Side-chain replacements in a nanobody against a peptidase A2 domain

The target, from a Solanoideae protein containing a peptidase A2 domain: MVDFPREVDTPHVQLDIYSSKWDKSVQVIALMDTGAASTILNAAVIPDDKWISHFQNSSTPSKEILTTKLITKHPFVIKFFPGLQFRTKLLGSAVPGRDLIIGFDIYTKLMDRLERE

The starting nanobody: QVQLVESGGGLVQAGGSLRLSCAASGYTVSNMAIGWYRQAPGKERELVAGILPSYGFTYYADSVKGRFTISRDNAKNTVYLQMNSLKPEDTAVYYCAADALGYPDKTYWGQGTQVTVSS

Here is the predicted structure of the unmutated complex.
């Protein structure tokens, strides 16, 4: 029996992320999750040498605490549109089945104002 | 290579409507992050609406929420901006611009179309 892909209920978007203009961008499938307090990149998406140890607690939609153990050494750009992008270090965790979760921290900036770049 | 051509601008009375079109060639609009931007005389260019690749997540500036709607027609390789309840403050040159997935440092701009809203 062949399994067909299912439509997802939560918005997924394809985005480019990159650490510098000299590095090749990484295309990711991002989940837009307003219930997550923090934006989290799957640790497998970029090479291990881009990470450093960093422990941070974040609230989840279920009000549980998520502890992330990684952060990127350098800021990454998350590009949405020409002139609308965010440059920030990204928390890293194992997030099976996802590349990037855009949390409330970035979602509010995206909805409330235009970031110049 | 990639080209964006806007159309649909013109003169309209306050409270009226216009529909702008951004026809793309050289790349598939479903793989582009496409925004509509406007620039009034003496002002900086601002993003007013955008649509992301694939599922088409949409963005609207607060000044246009509820009045403007962005949409994408993949068969025509075109993105639209439906502008309703137009105000004199909406008077500007409107541009579409896009980044193709995988090439976020290369932005393609249209030449712009004038929208004038009279009272």
């Amino acid at each position: 029996m062949v399994d067909f892909p299912r439509e997802v209920d939560t918005p997924h978007v394809q985005l480019d992320i990159y650490s510098s203009k000299w590095d090749k961008s990484v295309q990711v499938i991002a989940l837009m999750d307003t219930g997550a307090a923090s934006t989290i990149l799957n640790a497998a998406v970029i090479p291990d040498d881009k990470w450093i140890s960093h422990f941070q607690n974040s609230s989840t939609p279920s009000k549980e605490i998520l502890t992330t153990k990684l952060i990127t050494k350098h800021p990454f750009v998350i590009k949405f549109f020409p002139g609308l992008q965010f440059r920030t270090k990204l928390l890293g965790s194992a997030v099976p089945g996802r590349d990037l979760i855009i949390g409330f921290d970035i979602y509010t900036k995206l909805m409330d104002r235009l970031e110049r770049e | 290579q990639v080209q964006l051509v806007e159309s649909g601008g013109g003169l309209v009375q306050a409270g009226g409507s216009l529909r702008l079109s951004c026809a793309a060639s050289g790349y598939t609009v479903s793989n582009m992050a496409i925004g509509w931007y406007r620039q009034a005389p003496g002002k900086e260019r601002e993003l007013v609406a955008g649509i992301l690749p694939s599922y088409g997540f949409t963005y609207y500036a607060d000044s246009v929420k509820g009045r403007f709607t962005i949409s994408r027609d993949n068969a025509k390789n075109t993105v639209y901006l439906q502008m309703n309840s137009l105000k004199p403050e909406d008077t500007a040159v409107y541009y579409c611009a896009a980044d193709a997935l995988g090439y976020p440092d290369k932005t393609y701009w249209g030449q712009g179309t004038q929208v004038t809203v009279s009272s």

The site lay mostly on target strands carrying H12 to Y18 and K79 to F81, with the adjoining P82 and L84 and the helical L110 and M111. The nanobody met it through its three binding loops, CDR1 to CDR3, and framework residues Y37 and L47. Residues are numbered sequentially along each chain, not by an antibody scheme.

Every structure and binding outcome here was predicted by computer, and none came from an assay. Each round was compared with the incumbent, the best design up to that point.

1. L101F altered a CDR3 leucine that lay against target Q14 and L15. With this replacement included, the binder was predicted to underperform the incumbent, and it was dropped. No reliable pose emerged, so the cause is uncertain, but a rigid aromatic ring may have fitted this strand surface less well than leucine.

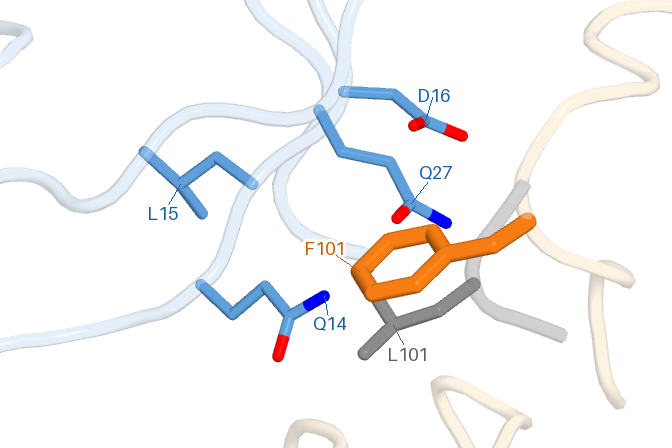
L101F near target Q14, L15, D16 and Q27, with the old side chain gray, the new one orange and target residues blue. Each close-up shows one of several predicted models, with close polar atoms joined by dashes; the description keeps to bonds found in a majority of the models.

2. A33R+D99E changed a CDR1 alanine touching target F81 and a CDR3 aspartate that paired with target K79 and contacted P82. The binder was now predicted to engage the target more readily, and became the incumbent. In a shifted pose, R33 kept the F81 contact and formed a salt bridge with target D16, while E99 retained the aspartate's partners. The added charge pair plausibly helped, though neither replacement was tested alone.

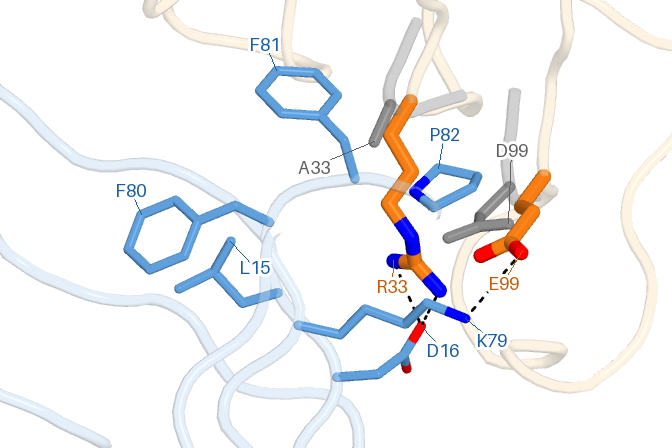
A33R+D99E beside target D16, K79, F81 and P82.

3. F57L replaced a CDR2 phenylalanine resting on target V13 and M32. The variant was expected to bind about as well as the incumbent, which stayed. L57 kept V13 and exchanged M32 for target P11, E115 and R116, while binder D62 gained a salt bridge with target R113. A smaller hydrophobic side chain apparently sufficed.

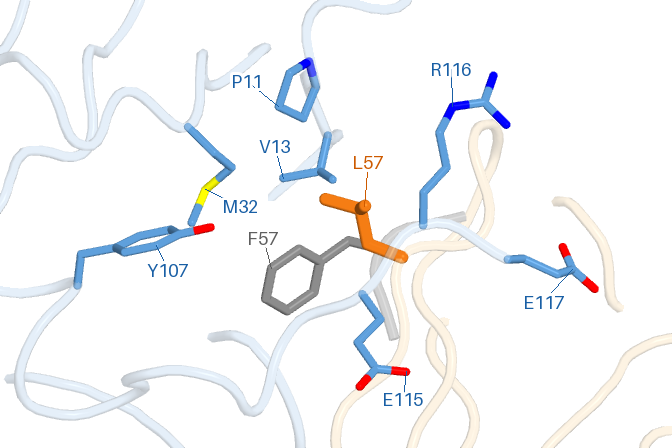
F57L among target P11, V13, M32, E115 and R116.

4. G50N+T107L changed a CDR2 glycine that grazed target F81 and a CDR3 threonine lying on target P82. Predicted binding deteriorated sharply, and the pair was discarded. The complex could not be modelled with confidence. Both replacements added bulk near the same stretch of target, and either could have crowded it.

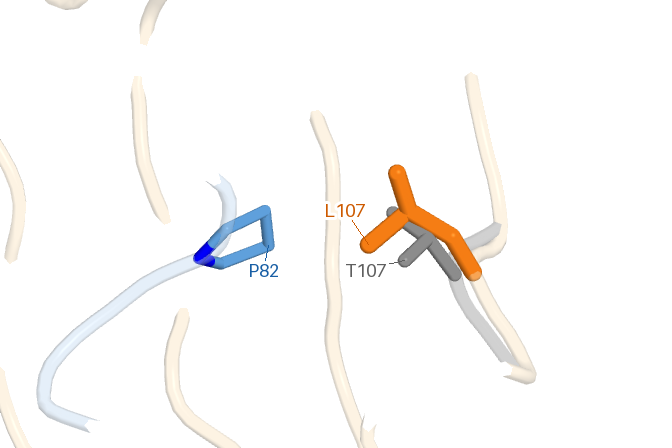
T107L, laid onto the earlier design's pose, beside target P82.

5. R33N+L101P replaced the arginine contacting target D16 and F81, and the CDR3 leucine that now touched target Q14 and Q27. Carrying both, the binder was predicted to fall far short of the incumbent. The pose moved: N33 touched F81 and hydrogen-bonded to the target's F80 backbone but had no salt bridge, and P101 only brushed its neighbors. Lost charge pairing, lost packing or a proline-constrained loop could each have contributed.

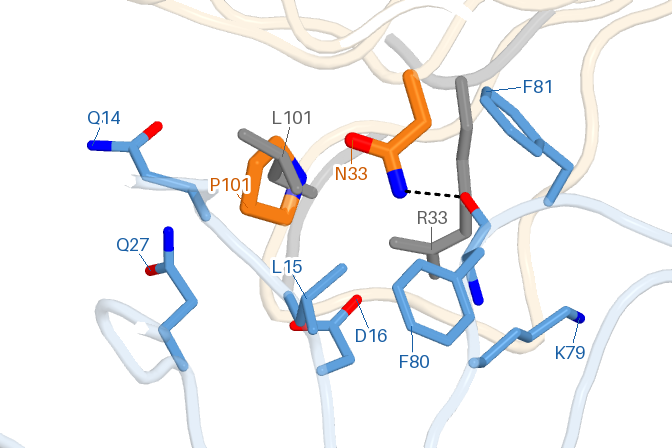
R33N+L101P near target Q14, D16, Q27, F80 and F81.

6. G50R put arginine in place of the glycine at the edge of target F81. The binder was now expected to bind far less readily, and the incumbent remained. No convincing pose was found. Glycine has no side chain, and the close approach of F81 probably left little space for a long, charged one.

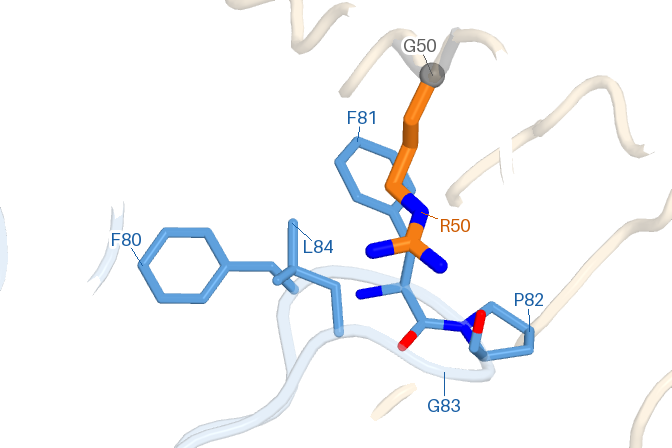
G50R, laid onto the earlier design's pose, near target F81, P82 and L84.

7. L101I exchanged the leucine on target Q14 and Q27 for its isomer. The variant was predicted to bind as well as the incumbent and was not adopted. I101 kept the same partners in a shifted pose, where binder R33 gained packing against target P82 and lost it against D16. Set beside the phenylalanine result, this suggested that position 101 suited a medium-sized aliphatic side chain.

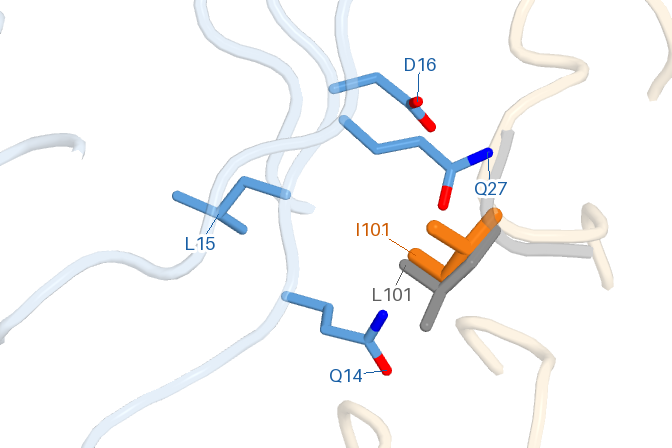
L101I beside target Q14, L15, D16 and Q27.

8. R33G removed the CDR1 side chain that lay on target F81 and paired with D16. Computed binding worsened greatly, leaving no dependable pose, and R33 was kept. Losing those contacts probably mattered. However, the starting design had docked with alanine here, so the extra flexibility of glycine may also have unsettled the loop.

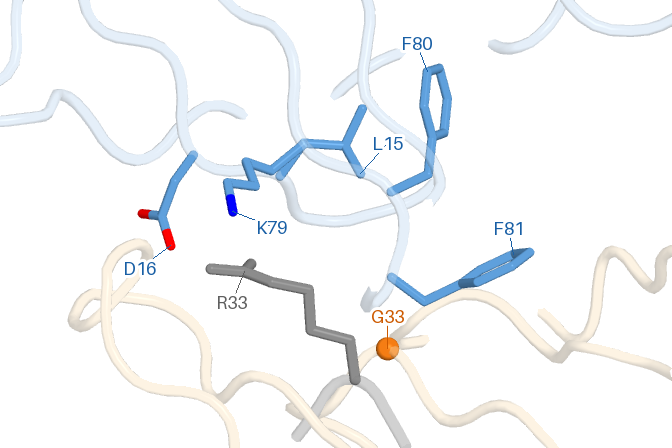
R33G near target D16, F80 and F81.

9. P53R replaced a CDR2 proline that made only glancing contact with target Q14. With arginine present, the binder was predicted to trail the incumbent by a wide margin and could not be placed confidently. So light a contact does not explain the loss. Proline restricts the backbone, and it may have held its neighbors L52 and S54 in position.

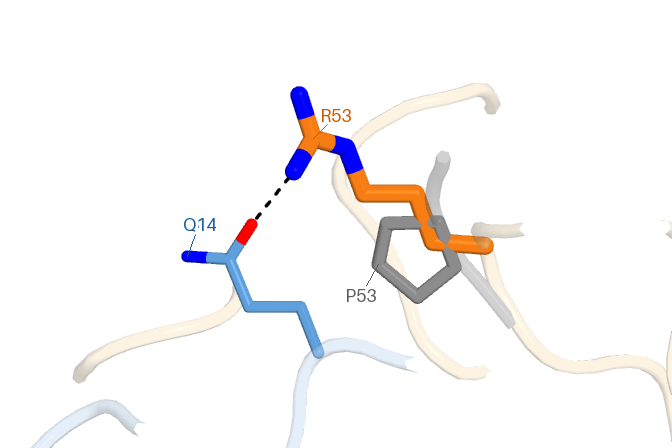
P53R beside target Q14.

10. I51D+P104L changed a CDR2 isoleucine that scarcely reached target F81, and a CDR3 proline that rested on target D16, Y18 and S25 and made a backbone hydrogen bond to K79. The binder was now predicted to bind much less readily, and both were rejected. With no trustworthy pose, the blame could not be divided. Aspartate may have put charge into the nanobody's core, or leucine may have disturbed the fit of CDR3.

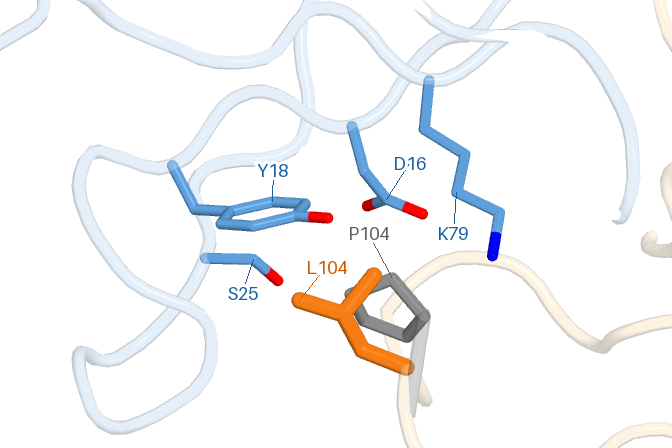
P104L among target D16, Y18, S25 and K79.

11. G50M placed methionine at the glycine bordering target F81. This variant was expected to bind far less tightly than the incumbent, and it yielded no credible pose. Methionine is flexible and hydrophobic, normally a good partner for phenylalanine. Since it fared as poorly as arginine, size seemed a likelier obstacle than charge.

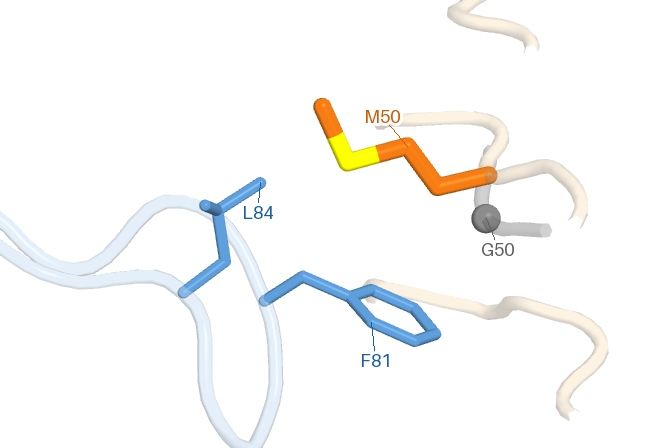
G50M near target F81 and L84.

12. S54Y replaced a CDR2 serine that hydrogen-bonded to target Q14. Predicted binding remained comparable, so the incumbent kept its serine. Y54 lay against Q14 without the hydrogen bond. The position evidently had room for a ring, and the new packing may have roughly offset the lost polar contact.

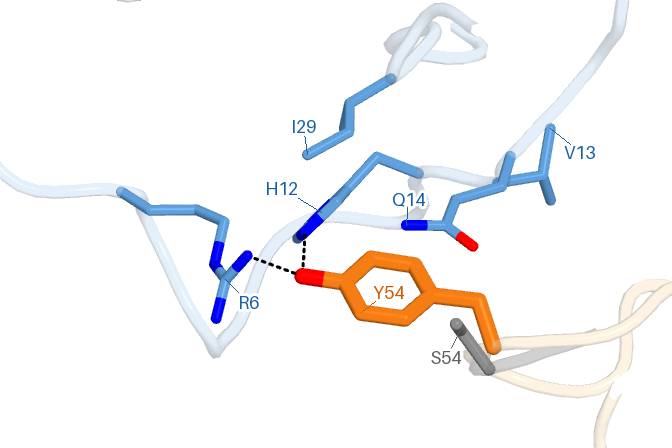
S54Y near target H12, V13 and Q14.

13. G50Y+G102H replaced the CDR2 glycine skimming target F81 and a CDR3 glycine whose backbone hydrogen-bonded to target D16. With these included, the binder was predicted to lag far behind the incumbent, and no pose was well supported. Tyrosine fitted the pattern of crowding at position 50, so the round said little about histidine at 102.

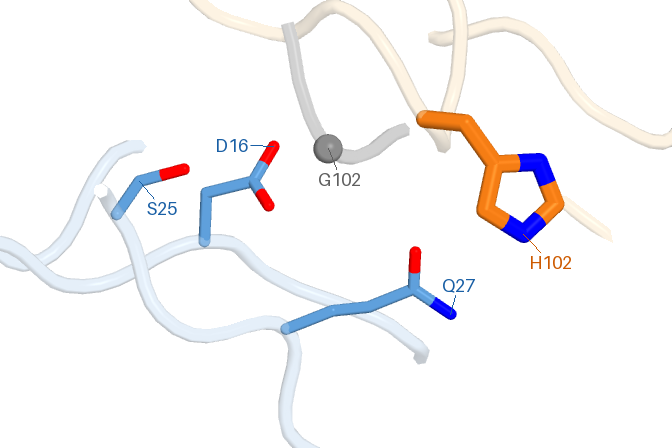
G102H, laid onto the earlier design's pose, near target D16, S25 and Q27.

14. L52Y altered the CDR2 leucine nestled among target V13, L15, F80 and F81. The binder was now expected to engage the target far less readily, and leucine stayed. Its placement on the target became uncertain. Leucine probably filled this hydrophobic hollow closely, leaving no room for a larger ring and no good partner for a hydroxyl group.

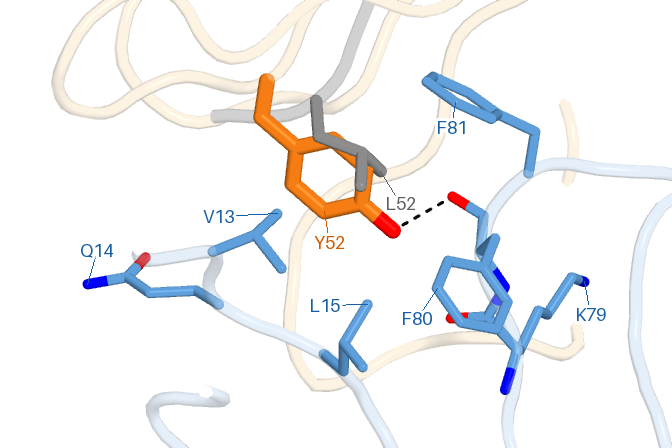
L52Y among target V13, L15, F80 and F81.

15. F57S put serine in place of the phenylalanine covering target V13 and M32. The variant was predicted to bind much less tightly than the incumbent and gave no reliable pose. Because leucine had been tolerated, the position seemed to need hydrophobic bulk more than an aromatic ring, and a small polar side chain could not supply it.

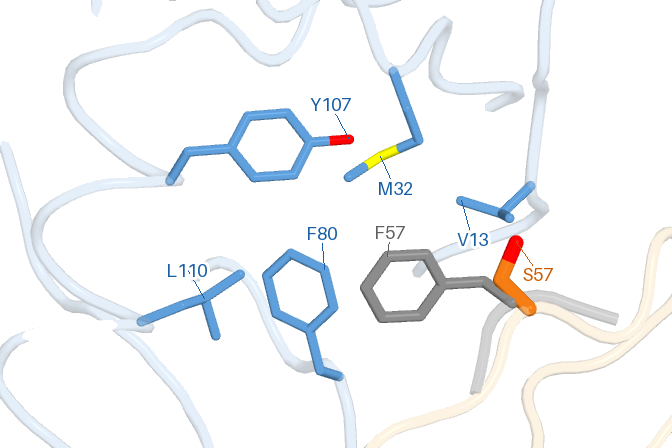
F57S, laid onto the earlier design's pose, near target V13, M32 and L110.

16. Y59W enlarged a CDR2 tyrosine that contacted target F81, L84 and L114. Predicted binding improved, and this variant became the incumbent. The pose shifted, with W59 lying on target L84 and L110 and hydrogen-bonding to the L110 backbone. Elsewhere, binder S54 gained packing on target Q14, and binder L101 lost touch with target Q27. Tryptophan probably suited this spot because it offers both a broad nonpolar face and a ring NH that can reach a backbone carbonyl.

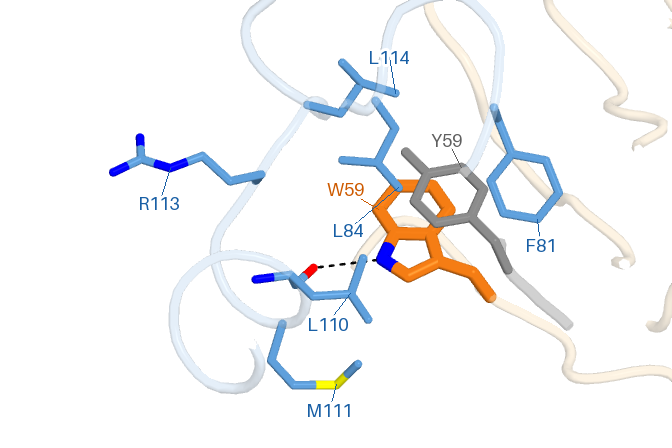
Y59W among target F81, L84, L110 and L114.

17. Y55S shortened a CDR2 tyrosine that leaned on target H12. With serine included, the binder was predicted to outbind the incumbent, and the replacement was kept. S55 hydrogen-bonded to the H12 backbone, while binder L101 regained target Q27 and binder S54 lost its packing on target Q14. A short polar side chain may have served better by reaching the strand's backbone where the ring had merely rested against the residue.

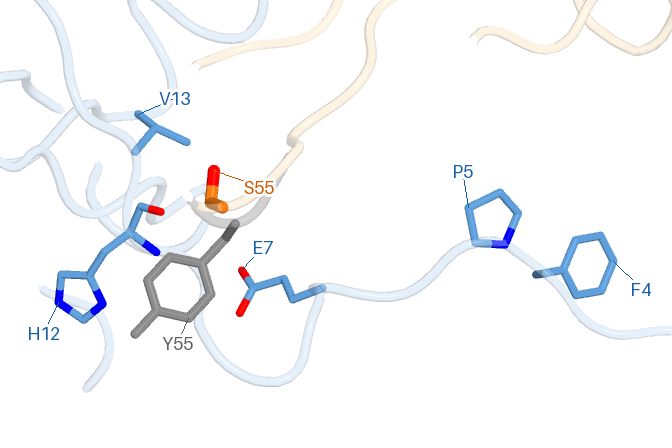
Y55S beside target H12 and V13.

The best design overall carried A33R+Y55S+Y59W+D99E. It was predicted to bind far better than the starting nanobody, although confidence in its modelled interface was only moderate.

Its sequence: QVQLVESGGGLVQAGGSLRLSCAASGYTVSNMRIGWYRQAPGKERELVAGILPSSGFTWYADSVKGRFTISRDNAKNTVYLQMNSLKPEDTAVYYCAAEALGYPDKTYWGQGTQVTVSS

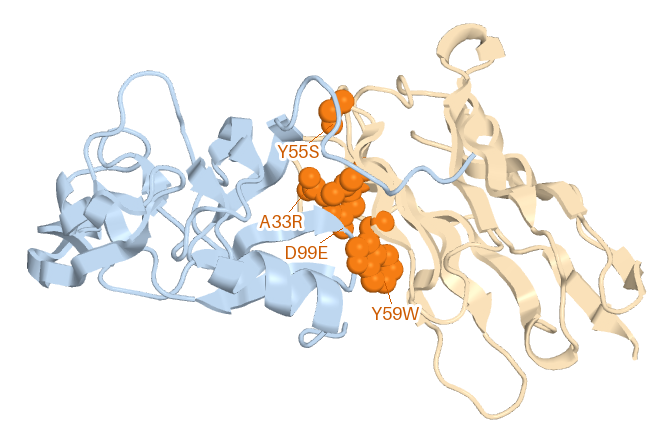
The whole final complex, with the target pale blue, the binder pale orange and the side chains that differ from the start as orange spheres.

For this target, the predictions favored a hydrophobic center with polar contacts around it. The center used leucine at binder position 52 against target V13, L15, F80 and F81, phenylalanine or leucine at 57 over V13, and tryptophan at 59 against L84 and L110. Binder Y37, L47 and T107 completed the cover of target F81, P82 and L84. Around it, the favored design paired R33 with target D16 and E99 with target K79, used serine at 55 to reach the target's H12 backbone, and kept backbone hydrogen bonds from G102 and P104. Position 101 accepted leucine or isoleucine, and 54 serine or tyrosine.

The predictions argued against adding a side chain at binder G50, placing tyrosine at 52 or phenylalanine at 101, shrinking 57 to serine or 33 to glycine, and exchanging P53 for arginine. Replacements at 51, 102, 104 and 107 appeared only in poorly performing pairs, so their individual effects remained unresolved.